# Designing a nanobody against a MerR family regulator

A leucine in a short helix near the target's C-terminus is the most distinctive residue of this site: in the starting model, side chains from all three nanobody CDR loops and the framework gather around it. The target is a MerR family DNA-binding transcriptional regulator from Microbacteriaceae, possibly just one domain of it. Every structure and every statement about binding here comes from computational prediction, not measurement.

Target sequence: MELTHTSPDDVLVGVSEAAHLAQLSADTIRRYADTGKLASTRTPGNQRRFRKRDVLALIPAPALAEGAA

Starting nanobody: QVQLQESGGGLVQAGGSLRLSCAASGRTSSIVIMGWFRKAPGKEREFVAAINIITGSAYYADSVKGRFAFSRDNAKNTVYLQMNSLKPEDTAVYYCVALEIYLDSSGKLEKRYYWGQGTQVTVSS

Computed backbone of the complex, before any changes:
Amino acid sequence: MELTHTSPDDVLVGVSEAAHLAQLSADTIRRYADTGKLASTRTPGNQRRFRKRDVLALIPAPALAEGAA
Amino acid sequence: QVQLQESGGGLVQAGGSLRLSCAASGRTSSIVIMGWFRKAPGKEREFVAAINIITGSAYYADSVKGRFAFSRDNAKNTVYLQMNSLKPEDTAVYYCVALEIYLDSSGKLEKRYYWGQGTQVTVSS
């Protein structure tokens, strides 16, 4: 039922997209996946996937000050 | 797409307390960080405090650290700023601000800032 509409919270992203969203390197994203800091799943092709909202949770609160001037 | 409504401002004597509220409505699913800026007459607008609404991790300007604190009830889209030990220099219009972060259809990172209309806080000596 809820799968008929995609929300931003339901979106899965790969390592490259996660790195871009969080403004971190791909290596950092992979390290976070390996250590459990960032929850991940794997496709049958062994590609990592992350919930978009979990990636956004990595963004530090001070980021608000940087662009609001 | 996102509307922010502040409340809780007013007139208070020095040493007093106020609790500001900011409620977000509309398309809020990509809102990551909410916070407060303030503008006093003759001064530049300045950052006050921010919270990542997913984790609850907060950051405060040095001038308010230890006196101001975020709290949340169970509603995801409302944040509260408890302001204690208020000083005359805290007098300002306080603006709620929300930061939306997403990738657009071409994969480009977009950051959008939404601002409330402001609520006046006046601290008399």

That leucine is target L64. Numbering runs sequentially along each chain, without an antibody scheme. All mutations are in the binder, and each variant is compared with the parent, the best design so far.

## V32P/I54Y/S106G

Binder V32 in CDR1 rests on target L56 and I59, while I54 in CDR2 lies against target R53, L56 and A57. S106 in CDR3 has no steady contact. How does V32P/I54Y/S106G fare?

Prediction: The combination is computed to be favorable and becomes the parent. P32 keeps target L56, Y54 covers the same residues as isoleucine, and G106 stays free. Binder S30 and N52 gain hydrogen bonds to target K52 and the L56 backbone, respectively, while binder R45 and G107 lose theirs. A broad ring and a stiffer CDR1 may seat the loops better, but no mutation can be credited alone.

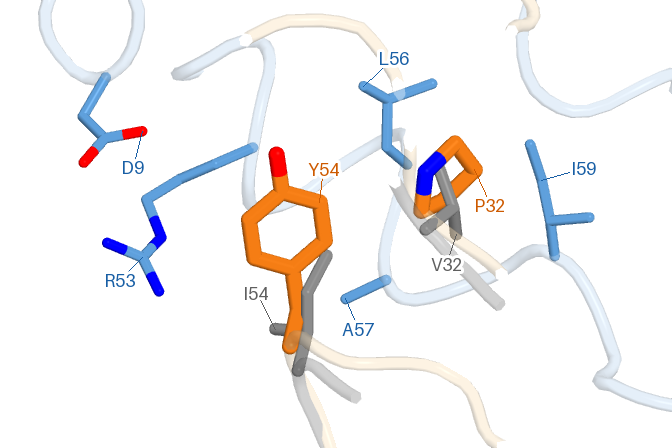
I54Y and V32P near target D9, R53, L56, A57 and I59, with old side chains gray, new ones orange and target residues blue. Only one of the repeated predictions is pictured each time, with dashes for its possible hydrogen bonds; only those that persist from model to model count as bonds in the text.

## S57D/Y113H

Binder S57 in CDR2 only grazes target A61. Y113 in CDR3 leans on target L64 and G67 and hydrogen-bonds to the G67 backbone. What do an acid and a smaller ring do?

Prediction: This pair is also computed to be favorable and is carried forward. H113 bonds to the target L64 backbone and touches A68, and binder F37 gains target A65. D57 remains peripheral. The compact, polar ring may suit this helix end, although its effect is not isolated.

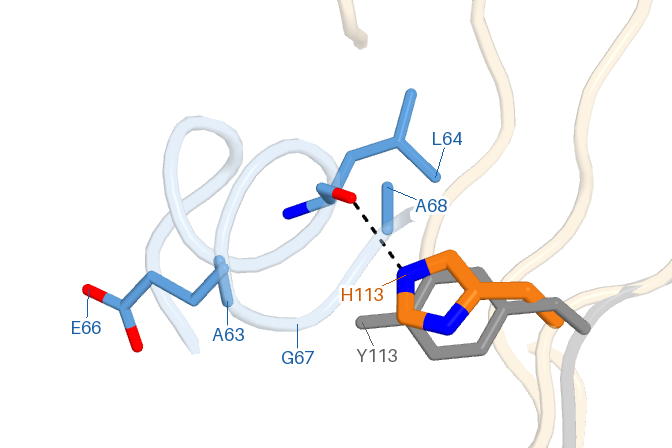
Y113H beside target A63, L64, E66, G67 and A68.

## S29T/I51V/Y54K

Binder S29 touches target P8, I51 brushes target A61, and Y54 covers target R53, L56 and A57. Can lysine replace the ring alongside two conservative mutations?

Prediction: The result is computed to be strongly unfavorable. The pose shifts, T29 loses its contact, and K54 scarcely reaches target A57. The hydrogen bonds gained by binder S30 and N52 disappear. Losing the ring's packing surface is a plausible cause.

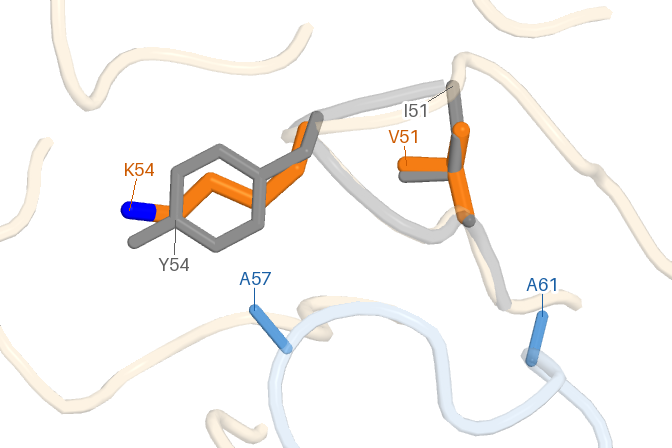
Y54K and I51V near target A57 and A61, with the parent laid onto the variant's pose.

## G35T/L103E

Binder G35 sits at the fringe of target L64, and L103 in CDR3 lies against target E17, H20 and L21. What follows from threonine and glutamate here?

Prediction: Together they are computed to be highly unfavorable, with no reliable pose. Glutamate could be repelled by target E17 and cover L21 poorly, while threonine may crowd the space near target L64.

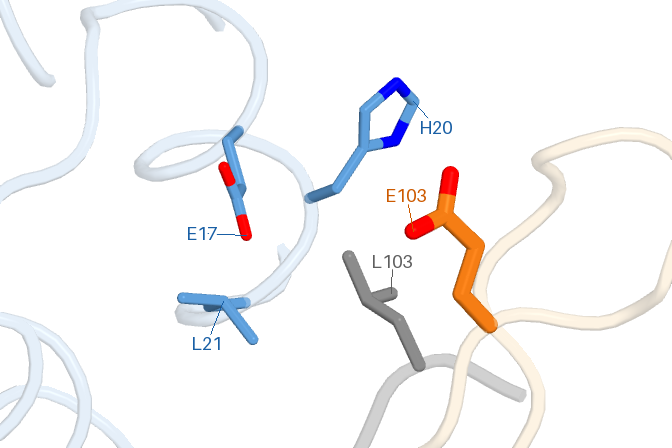
L103E with target E17, H20 and L21.

## G35P/L103K

The same binder positions, G35 near target L64 and L103 on target E17, H20 and L21, now take proline and lysine. Does a positive charge behave differently?

Prediction: This variant too is computed to be strongly unfavorable, and its placement is uncertain. Lysine could in principle pair with target E17, so nonpolar packing may matter more than charge. Proline could also disrupt the strand at binder position 35.

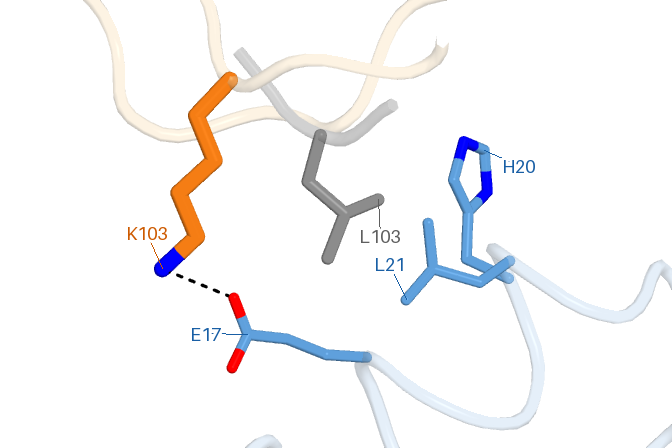
L103K with target E17, H20 and L21.

## D57N/L99P

Binder D57 skims target A61, whereas L99 in CDR3 presses on target A63 and L64. What happens with an amide and a proline?

Prediction: No dependable complex emerges, and the pair is computed to be very unfavorable. L99P is the likelier cause, since proline shortens a side chain at the hydrophobic center and constrains the loop.

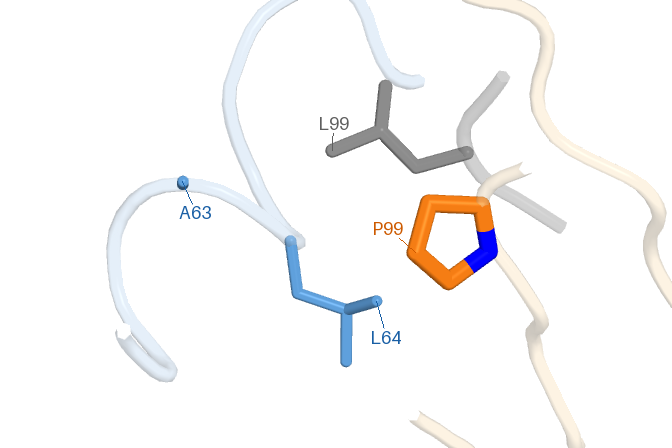
L99P next to target A63 and L64.

## V97M/L109S

In CDR3, binder V97 contacts target L64, and L109 contacts target L21 and Q23. How do a longer side chain and a small polar one compare?

Prediction: They are computed to be unfavorable by a wide margin. M97 makes no steady contact, and S109 moves to target H20, bonding to its backbone. Binder F37 loses target L64 and A65, and binder A50 loses target A61. One new hydrogen bond apparently cannot repay the lost packing.

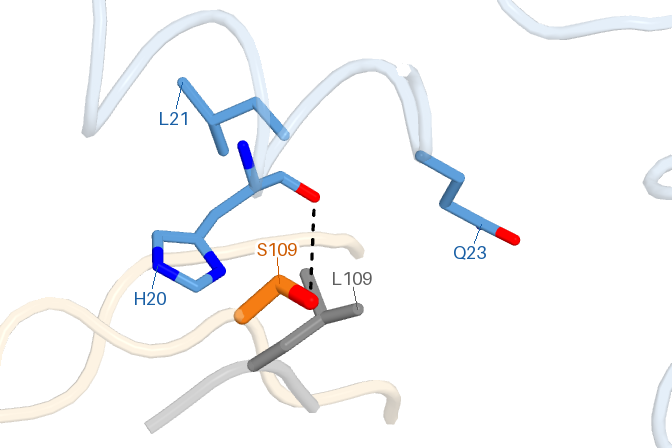
L109S near target H20, L21 and Q23.

## P32T/I51L/N52L

Binder P32 rests on target L56, and I51 barely meets target A61. N52 in CDR2 hydrogen-bonds to the backbone of target L56 and I59 and touches A57. What is the effect of replacing all three?

Prediction: The trio is computed to be strongly unfavorable and cannot be placed with confidence. Leucine resembles asparagine in size but has no side-chain hydrogen-bond donor, which may leave the target backbone unsatisfied.

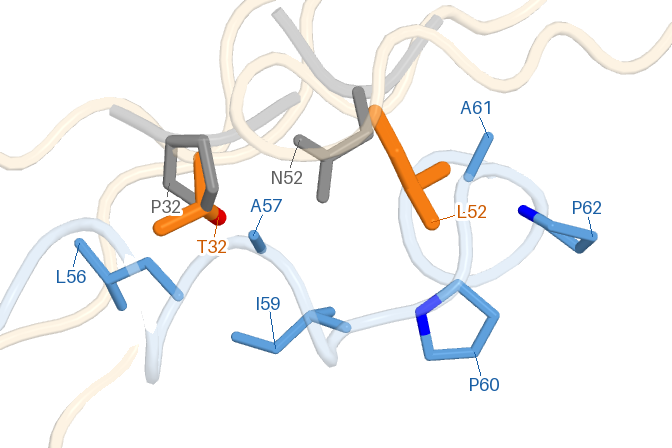
N52L and P32T near target L56, A57 and I59 through P62, with the variant laid onto the parent's pose.

## I33F/Y102W

Binder I33 in CDR1 fits against target I59, A61 and L64, while Y102 in CDR3 grazes target L21. What do larger side chains bring?

Prediction: The enlargement is computed to be highly unfavorable. F33 adds target P60 and A63, W102 stays marginal, and binder R27 forms a salt bridge with target D9. However, binder F37 loses target L64, and binder S30 trades target K52 for D9. The ring may displace its neighbors, so extra contacts need not mean a better fit.

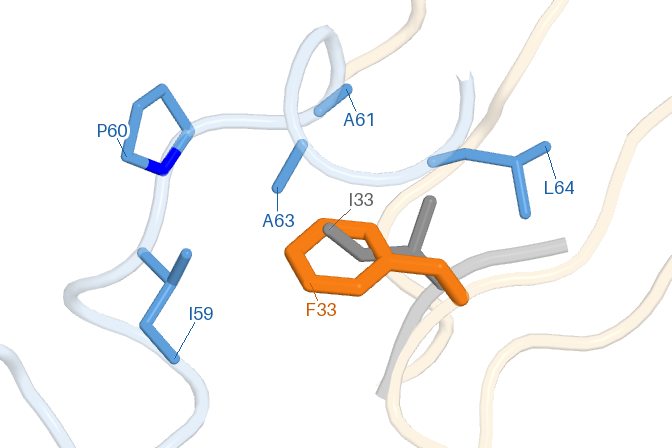
I33F among target I59, P60, A61, A63 and L64.

## A98N/H113W

Binder A98 hardly touches target L64. H113 bonds to that residue's backbone and lies on target A68. How are bulkier residues received here?

Prediction: With no trustworthy pose, the variant is computed to be very unfavorable. Tryptophan may be too large for histidine's place, or asparagine may disturb the base of CDR3.

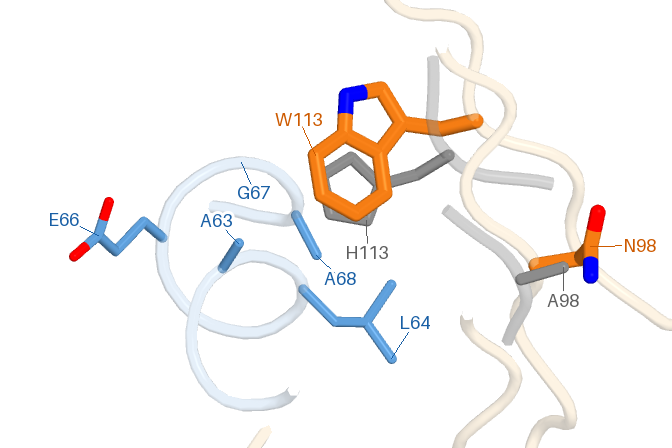
H113W and A98N near target A63, L64, E66, G67 and A68.

## M34W/T55S

Binder M34 in CDR1 makes only glancing contact with target L64, and T55 in CDR2 sits on target A57. What comes of enlarging one and trimming the other?

Prediction: The pair is computed to be favorable, giving a new parent. Both positions keep their contacts, and the binder S30 backbone gains a hydrogen bond to target D9. Position 34 usually faces a nanobody's core, so tryptophan might adjust CDR1 from within, but the contacts do not establish a cause.

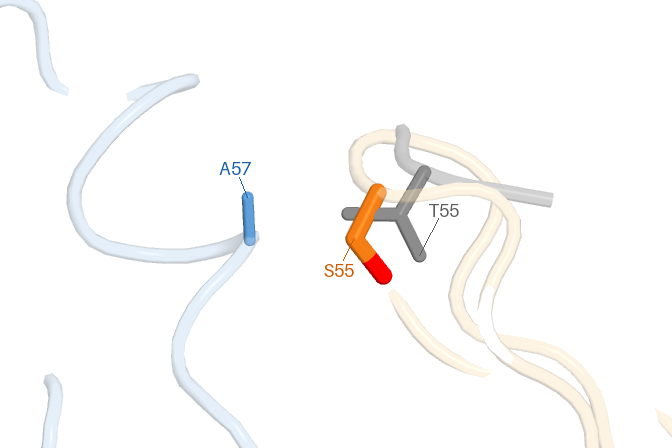
T55S beside target A57.

## A50L/Y54D

Binder A50 nestles against target A61 and L64. In this parent, Y54 hydrogen-bonds to target D9 while covering R53, L56 and A57. How do leucine and aspartate compare?

Prediction: They are computed to be strongly unfavorable, leaving the pose unresolved. Aspartate gives up the ring's surface and could repel target D9, while leucine may overfill alanine's space.

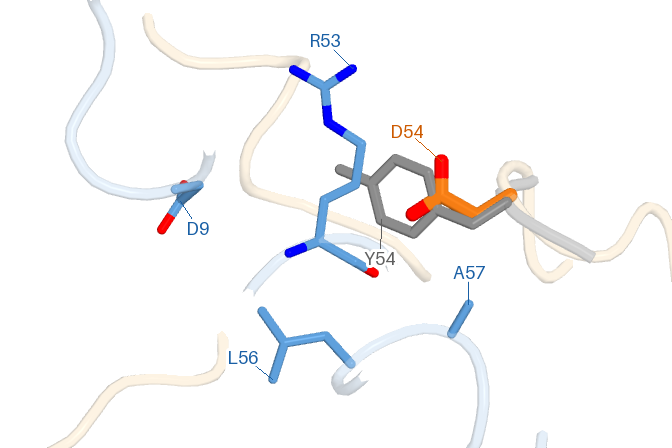
Y54D with target D9, R53, L56 and A57.

## I33M/L103P

Binder I33 contacts target I59, A61 and L64, and L103 contacts target E17, H20 and L21. What if both change but stay nonpolar?

Prediction: This exchange is computed to be markedly unfavorable. M33 keeps isoleucine's partners, but P103 has no steady contact and binder F37 loses target L64. Proline probably lacks leucine's reach, and methionine may subtly alter the central packing.

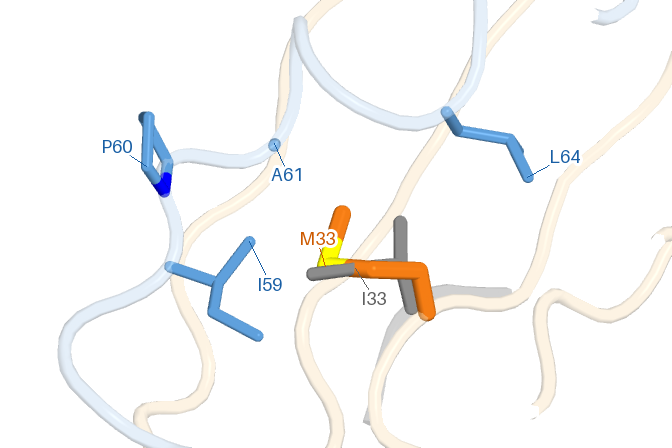
I33M near target I59, P60, A61 and L64.

## Y54R/L103D

Binder Y54 spans target D9, R53, L56 and A57, while L103 rests on the helix bearing target E17, H20 and L21. What do charges do at both positions?

Prediction: The outcome is computed to be very unfavorable. The pose shifts, and R54 retains only target A57. D103 relocates, forming a salt bridge with target K52 but approaching the like charge of D9. Binder S30 loses its hydrogen bonds. The new ion pair seems a poor substitute for the packing at both positions.

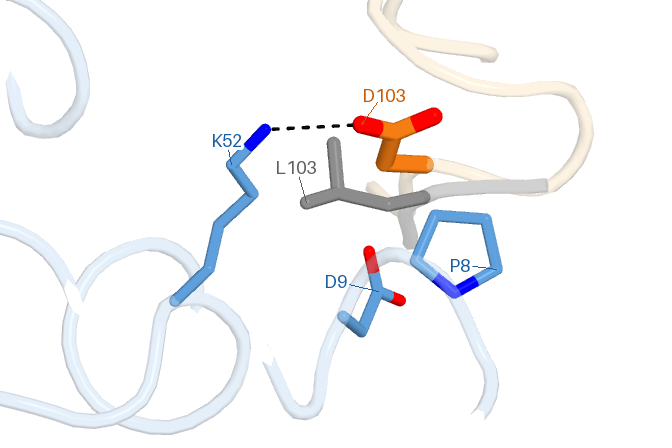
L103D near target P8, D9 and K52, with the parent laid onto the variant's pose.

## S30A/N52L

Binder S30 hydrogen-bonds to target K52 and, through its backbone, to target D9. N52 bonds to the backbone of target L56 and I59. Can nonpolar residues stand in?

Prediction: Their introduction is computed to be highly unfavorable, and no reliable pose is found. Both side chains lose their hydrogen-bonding groups, which may be what holds these loops in register.

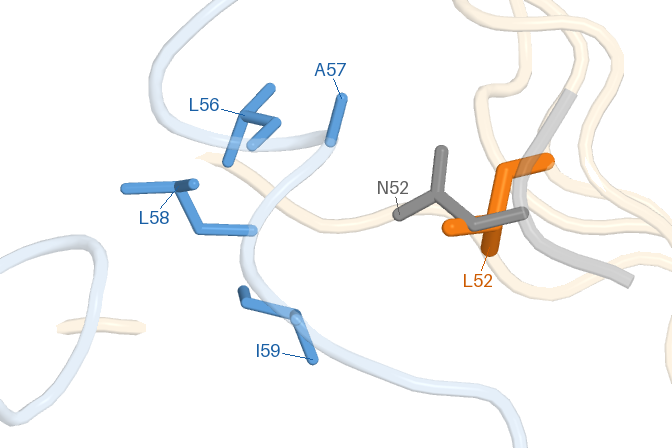
N52L beside target L56, A57, L58 and I59.

## I33A/Y102L/H113Y

Binder I33 touches target I59, A61 and L64, and Y102 brushes target L21. H113 bonds to the target L64 backbone and touches A68. How do two smaller residues and the original tyrosine fare?

Prediction: This set is computed to be strongly unfavorable. A33 keeps only target L64, L102 has no steady contact, and Y113 lies on target L64, G67 and A68 without histidine's hydrogen bond. Binder F37 again loses target L64. Thinner central packing and the missing bond may both contribute.

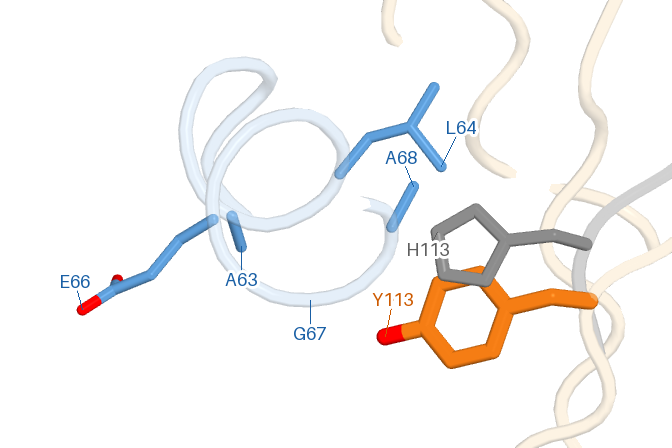
H113Y near target A63, L64, E66, G67 and A68.

## N52L/Y54F

Binder N52 bonds to the backbone of target L56 and I59, and Y54 bonds to target D9 while covering R53, L56 and A57. What happens when their shapes are roughly kept but their polar groups removed?

Prediction: The pair is computed to be very unfavorable, with no confident placement. Every variant containing N52L behaves this way, which points to the asparagine and leaves the value of tyrosine's hydroxyl unsettled.

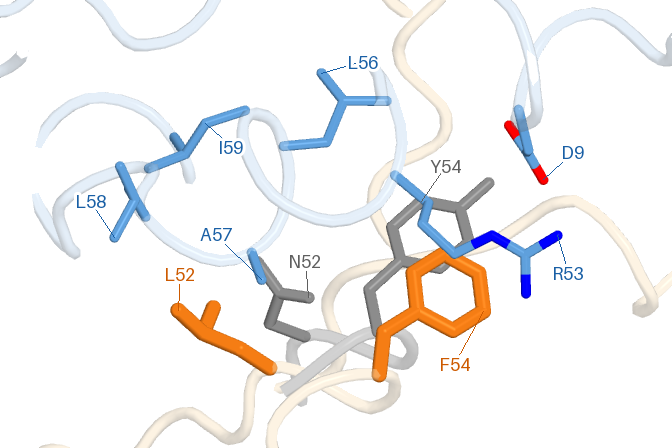
Y54F and N52L near target D9, R53 and L56 through I59.

## The best design

The best design is the M34W/T55S variant, which also carries V32P/I54Y/S106G and S57D/Y113H. It is computed to be far more favorable than the start, with a confidently predicted interface.

Final nanobody: QVQLQESGGGLVQAGGSLRLSCAASGRTSSIPIWGWFRKAPGKEREFVAAINIYSGDAYYADSVKGRFAFSRDNAKNTVYLQMNSLKPEDTAVYYCVALEIYLDSGGKLEKRHYWGQGTQVTVSS

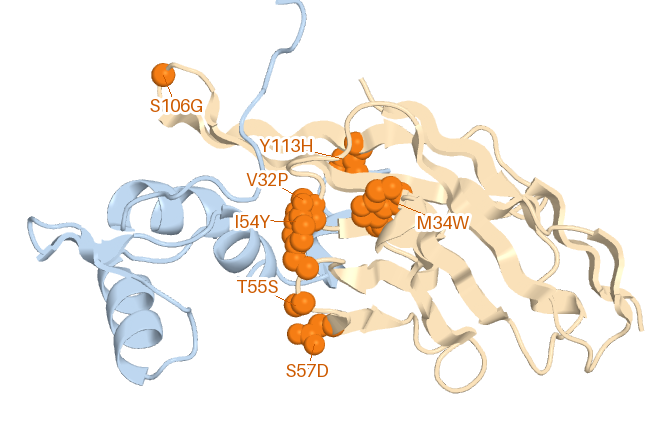
The whole final complex, with the target pale blue, the binder pale orange and side chains that differ from the start as orange spheres.

## What this target wants

Mutations always come in groups here, so preferences at single positions are inferences. The predictions favor a close-fitting nonpolar cradle around target L64, built from binder I33, F37, A50, V97 and L99. Compact, polar H113 adds a hydrogen bond to that leucine's backbone.

Around target R53 to I59, the models favor a backbone-bonding asparagine at binder position 52 and a broad tyrosine at 54, with binder S30 bonding to target D9 and K52. On the helix carrying target H20 and L21, they favor leucines at binder positions 103 and 109.

The predictions argue against charges at binder positions 54 and 103, leucine at 52, proline at 99 or 103, and resizing the residues that surround target L64. New salt bridges or added contacts are not expected to help when they come at the cost of that central fit.